# Mutations in a minibinder against a Cupriavidus DUF2383 protein

The target is a DUF2383 domain-containing protein from Cupriavidus.

Target sequence: MAKKKILLLNALIAASREGELGCRRAATAAANPHLKSVLTSRANAFAQAAYELQACLLELGEVPEALPQPAPGPAPAPQGIGKHSSDRSIVQAISKREHAVQRRYARALRTHVLGSRLRAVVRRQYRGVQLNHELFRVLRQQYRAPQERP

Starting binder sequence: DKIELFQILRFAHESYPYIQKLVKDKELKKLSKKLVKLIDKYLDKGDEKALKKINAKDLKKFRKLMKKNGIDVSPSSSKKKSSEDIEAILQ

Folding the sequences together gives this model.
Amino acid sequence: MAKKKILLLNALIAASREGELGCRRAATAAANPHLKSVLTSRANAFAQAAYELQACLLELGEVPEALPQPAPGPAPAPQGIGKHSSDRSIVQAISKREHAVQRRYARALRTHVLGSRLRAVVRRQYRGVQLNHELFRVLRQQYRAPQERP
Amino acid sequence: DKIELFQILRFAHESYPYIQKLVKDKELKKLSKKLVKLIDKYLDKGDEKALKKINAKDLKKFRKLMKKNGIDVSPSSSKKKSSEDIEAILQ
Repeated sequence: MAKKKILLLNALIAASREGELGCRRAATAAANPHLKSVLTSRANAFAQAAYELQACLLELGEVPEALPQPAPGPAPAPQGIGKHSSDRSIVQAISKREHAVQRRYARALRTHVLGSRLRAVVRRQYRGVQLNHELFRVLRQQYRAPQERP
Repeated sequence: DKIELFQILRFAHESYPYIQKLVKDKELKKLSKKLVKLIDKYLDKGDEKALKKINAKDLKKFRKLMKKNGIDVSPSSSKKKSSEDIEAILQ
């Protein structure tokens, strides 16, 4: 029982840290300043979510599962989002990640292995993921080709 | 702007436990609770009327109250919460 709880939390921590890195790389690559701001805000939310879940692991007396640490110095160019990626392609790539993150949170809440306190933390984060999914739905509509606009 | 709407709603929902446990401003607590209840109705039931009840006046007031209480709601701004704040939220 405790092993499943730890595996779930580590999976969400990993998803959040990967999301943070992806959003920060996307913000660097994006041309539009408004899009940069949206992506930076999302990256910060991912960082906060990972931090909160790590605190949950420490409260359980567990050391967070080792994750690749960023190398010291400037981050390398993001995989799948290059320095020449269009803002439209960046929005599309990040939207796919948001959908995957939403599924991981929904699955975690479905398993019913979390205690009530941990479940409340994960559910609150899930609500944030749902709201961000709505945000990126609107953002994708703004970056559709002009001839495809409703 | 719908992007700004969802950004501030996400922030309102994420800050709710911090506000209820650590902030003393009763007006901010009350508005934060109202916003979270409407957000949950929207997300759980697809209740579009709940989203429309979140008006621009409430969102402006929420931003002002957050700033008054030292909480930055800027979309590009983020401050890492202290370990004490995170422990309080987790209680």

None of these binders has been made or assayed, and all structures and binding effects are predictions.

## 1. Position 87

The first candidate mutates the starting binder from E to K at position 87, and computed binding goes up. In helix 5, the glutamate has no stable partner, whereas the lysine lies against target E59. Replacing a negative charge with a positive one near this acidic residue plausibly helps, although no salt bridge is seen. Binder I86 also gains contact with target A55. This candidate becomes the parent.

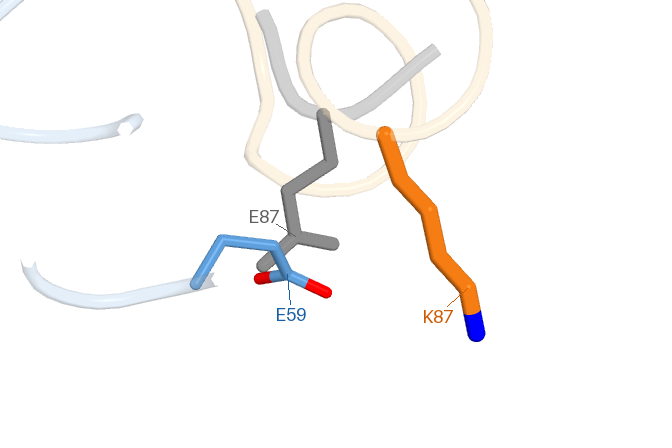
E to K at position 87 beside target E59, with the old side chain in gray, the new one in orange and target residues in blue. In every panel, a dashed line is a polar contact in that particular model; the description keeps to bonds found in a majority of the models.

## 2. Position 39

Mutating I to T at position 39 gives a predicted gain. Both side chains reach from helix 2 to target L131, so the local contact does not explain the difference. The smaller threonine may let the helices settle differently, since binder R10 is no longer close to the like charge of target R42 and binder I3 now meets target V138. T39 is carried forward.

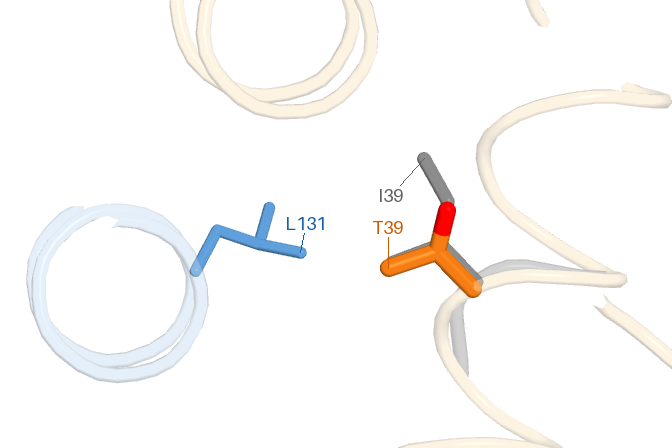
I to T at position 39, with target L131.

## 3. Position 79

With K to F at position 79, predicted affinity rises. Either residue only grazes target Q48, but the surrounding loop rearranges. Binder S76 gains backbone hydrogen bonds with target S37 and S41 and a contact with T40, while other loop residues give up contacts with target N44 and Y51. The benefit probably comes from how the loop sits, and F79 joins the parent.

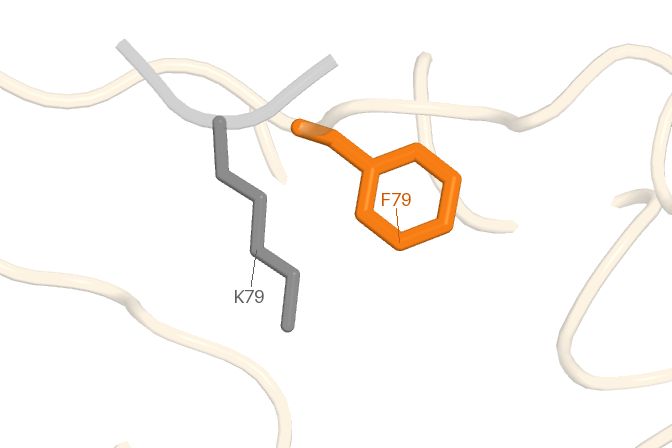
K to F at position 79, with the old binder laid onto the new pose.

## 4. Position 36

Exchanging V for L at position 36 leaves computed binding about the same. Neither version of this helix 2 residue engages the target consistently, which may be why the extra carbon matters little. A hydrogen bond appears between binder Y18 and target E52 without evident benefit. The parent keeps V36.

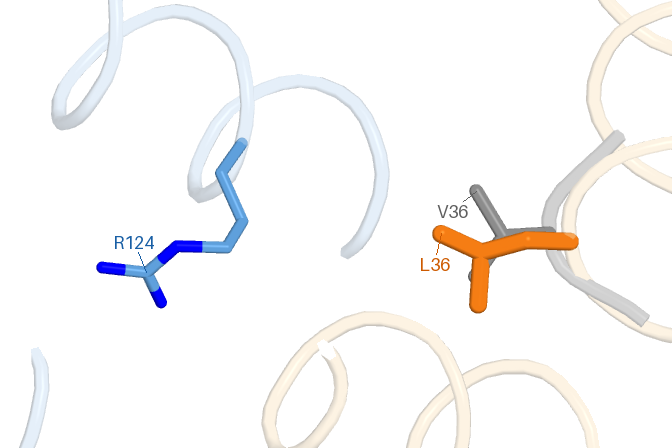
V to L at position 36, with target R124.

## 5. Position 82

The mutation S to A at position 82 is predicted to diminish binding. This loop residue only brushes target Y51 in either form. Nearby, however, binder K80 and K81 lose their contacts with target Q48, and binder K87 leaves target E59. The serine hydroxyl may help maintain the loop's shape, and S82 is retained.

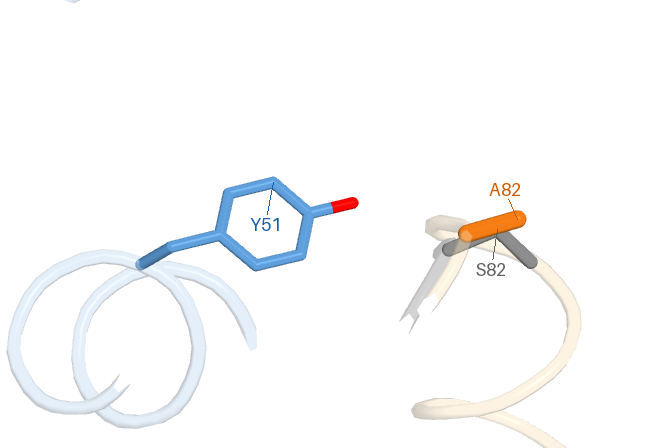
S to A at position 82, with target Y51.

## 6. Position 44

Predicted affinity holds steady with D to E at position 44. The aspartate in helix 2 already forms a salt bridge with target R127. The longer glutamate keeps that bridge and adds another to target R123, but its greater flexibility may offset the extra pairing. The parent is unchanged.

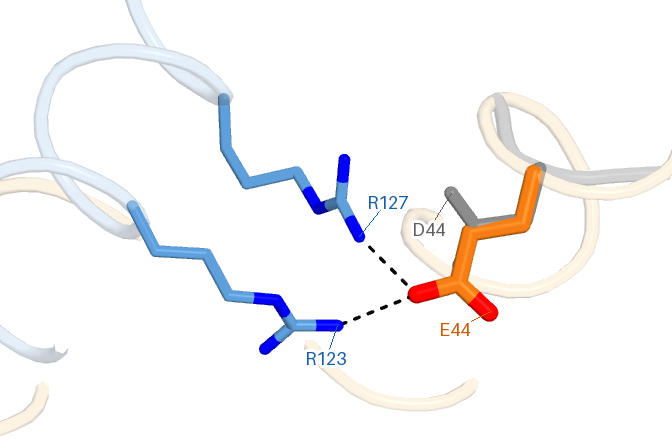
D to E at position 44, with target R123 and R127.

## 7. Positions 75 and 77

This candidate combines P to Q at position 75 with S to R at position 77, and the predicted loss is large. In the parent's loop, P75 lightly contacts target S37 and S41, and S77 makes a backbone hydrogen bond to target S41. Neither replacement holds a lasting contact. The binder shifts, and its I3 comes away from target L135 and L139. Lost proline rigidity or added arginine bulk could be responsible, but the two cannot be separated, and neither is kept.

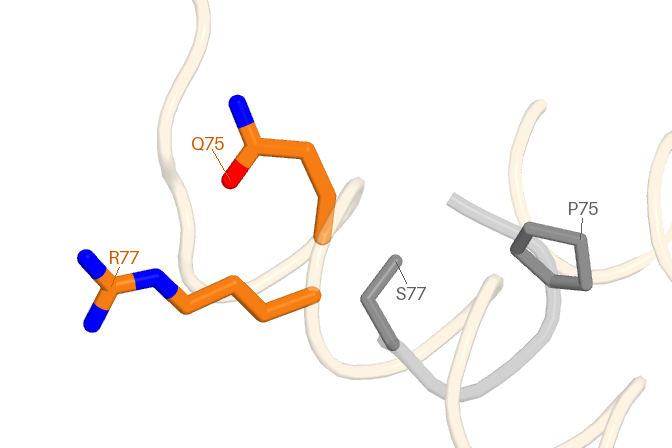
P to Q at position 75 and S to R at position 77, with the old binder laid onto the new pose.

## 8. Positions 27 and 81

Computed binding goes down when E to K at position 27 accompanies K to L at position 81. Position 27, in helix 2, has no regular target partner before or after. In the loop, K81 forms a salt bridge with target E52 and a backbone hydrogen bond to target Q48, whereas leucine merely rests against E52. These lost interactions may contribute, though the charge reversal at position 27 could also matter. Both mutations are dropped.

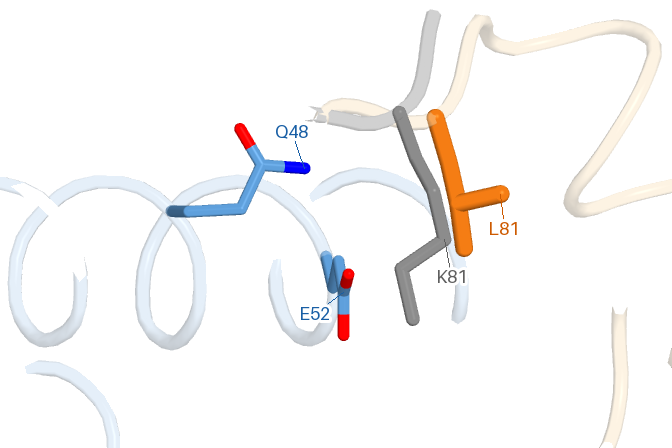
K to L at position 81, with target Q48 and E52.

## 9. Position 6

The predicted effect of F to Y at position 6 is neutral. From helix 1, either ring lies against target E134, L135 and V138, although tyrosine lacks the contact with target L131. This patch appears to accept both aromatic side chains, with no advantage from the hydroxyl. F6 stays.

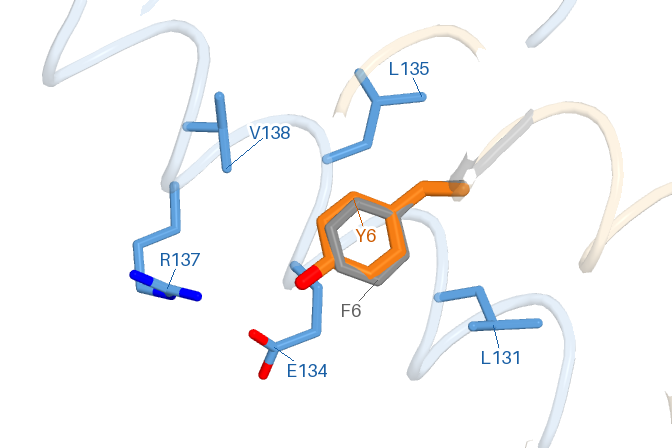
F to Y at position 6, with target L131, E134, L135, R137 and V138.

## 10. Position 3

Predicted affinity falls sharply with I to N at position 3. The isoleucine in helix 1 sits among target H34, L135, V138 and L139, a largely hydrophobic group. Asparagine keeps only L135 and adds a hydrogen bond to target Q142, while binder R10 loses its hold on target L131 and N132. The new polar interaction seems a poor substitute for nonpolar packing, and the parent retains I3.

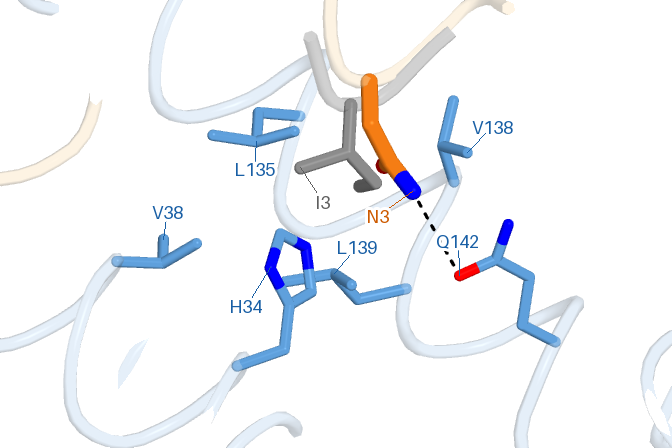
I to N at position 3, with target H34, V38, L135, V138, L139 and Q142.

## 11. Positions 2 and 42

Pairing K to R at position 2 with Y to F at position 42 makes little difference to computed binding. In helix 1, arginine contacts target V138 as lysine does. In helix 2, phenylalanine stays against target E134 but cannot form the tyrosine's hydrogen bond to it. That bond may be dispensable, unless the arginine compensates. Neither mutation is adopted.

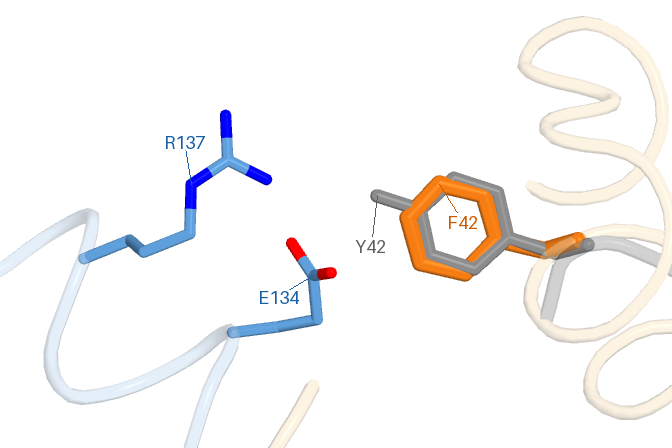
Y to F at position 42, with target E134 and R137.

## 12. Position 86

Changing I to E at position 86 brings a predicted loss. The isoleucine in helix 5 spans target Y51, E52 and A55. Glutamate keeps the packing only with Y51 and places its negative charge near that of E52. Reduced nonpolar contact and charge repulsion are both likely costs, so I86 remains.

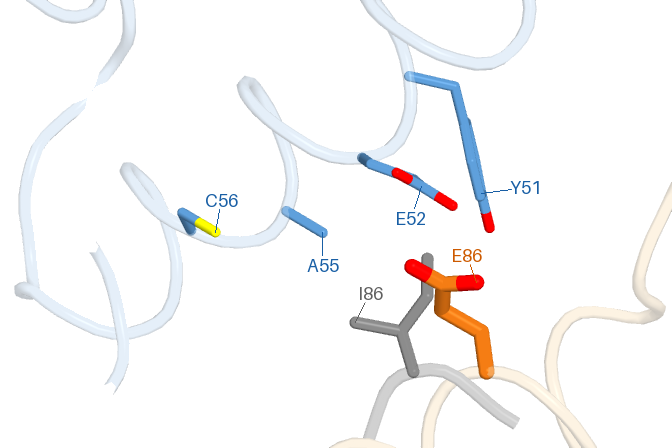
I to E at position 86, with target Y51, E52, A55 and C56.

## 13. Position 79

For F to H at position 79, the predicted effect is negative. Like phenylalanine, histidine only skims target Q48, and it also brushes target E52. Elsewhere, binder S76, S78 and R10 lose hydrogen bonds to target S37, N44 and N132, respectively. Phenylalanine may support a more favorable loop arrangement than either histidine or lysine, and it stays in the parent.

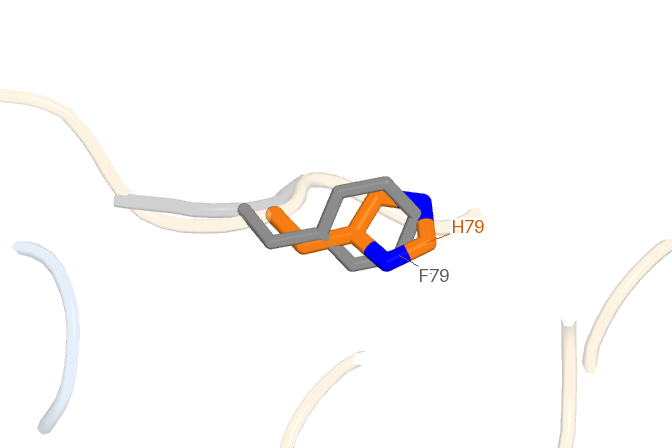
F to H at position 79 of the binder.

## 14. Position 86

Computed binding goes down with I to R at position 86. Of the isoleucine's target partners Y51, E52 and A55, arginine retains only A55. Binder K81 and S83 also lose backbone hydrogen bonds to target Q48 and Y51. Since both charges fare worse here, hydrophobic fit probably matters more than charge pairing. I86 is kept.

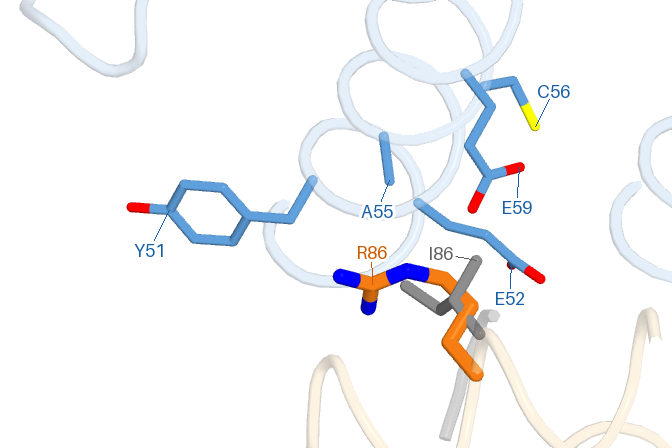
I to R at position 86, with target Y51, E52, A55, C56 and E59.

## 15. Positions 9 and 42

Together, L to R at position 9 and Y to F at position 42 are predicted to diminish binding. Arginine in helix 1 still contacts target L131, and F42 again lacks the hydrogen bond to target E134. Because F42 is tolerated in candidate 11, a charged group beside the nonpolar L131 is the likelier cause, although R9 is not tested alone. The parent takes neither mutation.

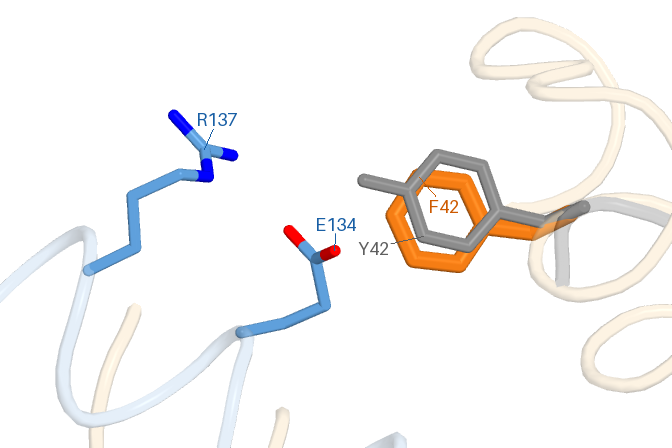
Y to F at position 42, drawn with target E134 and R137.

## 16. Positions 13 and 81

The combination of H to Y at position 13 and K to M at position 81 is predicted to boost binding. In helix 1, histidine contacts target R127 and L131, whereas tyrosine lies against target R124 and R127 and hydrogen-bonds to R127. An aromatic ring with a hydroxyl plausibly suits these arginines, and binder E14 adds a backbone hydrogen bond to target R124.

In the loop, methionine trades the salt bridge with target E52 for packing but, unlike the leucine of candidate 8, preserves the backbone hydrogen bond to target Q48. Neither mutation can be credited alone, and both are carried forward.

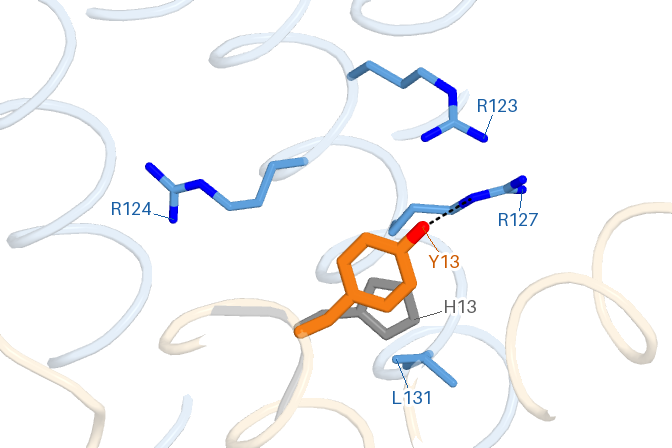
H to Y at position 13, with target R123, R124, R127 and L131.

## Final design and target preferences

Candidate 16 is the best design overall, with a confidently modelled interface and a large predicted gain over the start. It carries Y13, T39, F79, M81 and K87.

Final binder sequence: DKIELFQILRFAYESYPYIQKLVKDKELKKLSKKLVKLTDKYLDKGDEKALKKINAKDLKKFRKLMKKNGIDVSPSSSFKMSSEDIKAILQ

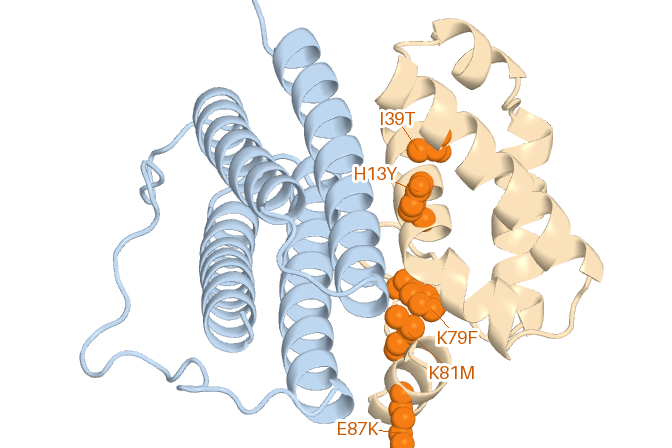
The final complex, with the target in pale blue, the binder in pale orange and side chains that differ from the start as orange spheres.

The predictions favor nonpolar coverage of target L131, L135, V138 and L139, supplied by binder I3, L9 and an aromatic residue at position 6. At position 39, threonine is preferred to isoleucine. Polar contacts border this patch: binder R10 hydrogen-bonds to target S41 and N132, and acidic residues at binder positions 40 and 44 pair with target R127. Binder Y13 also engages R127 and is favored in combination with M81.

Along target S37 to Q48, the predictions favor a binder loop that keeps its backbone hydrogen bonds, with P75, S77, F79 and S82 in place. In helix 5, they favor hydrophobic I86 against target Y51, E52 and A55, and a lysine at position 87 near target E59.

The changes to avoid, by the same predictions, are a polar residue such as asparagine at position 3, either charge at position 86 and, less certainly, arginine at position 9. Loop substitutions also call for care, because even residues that hardly meet the target can alter computed binding.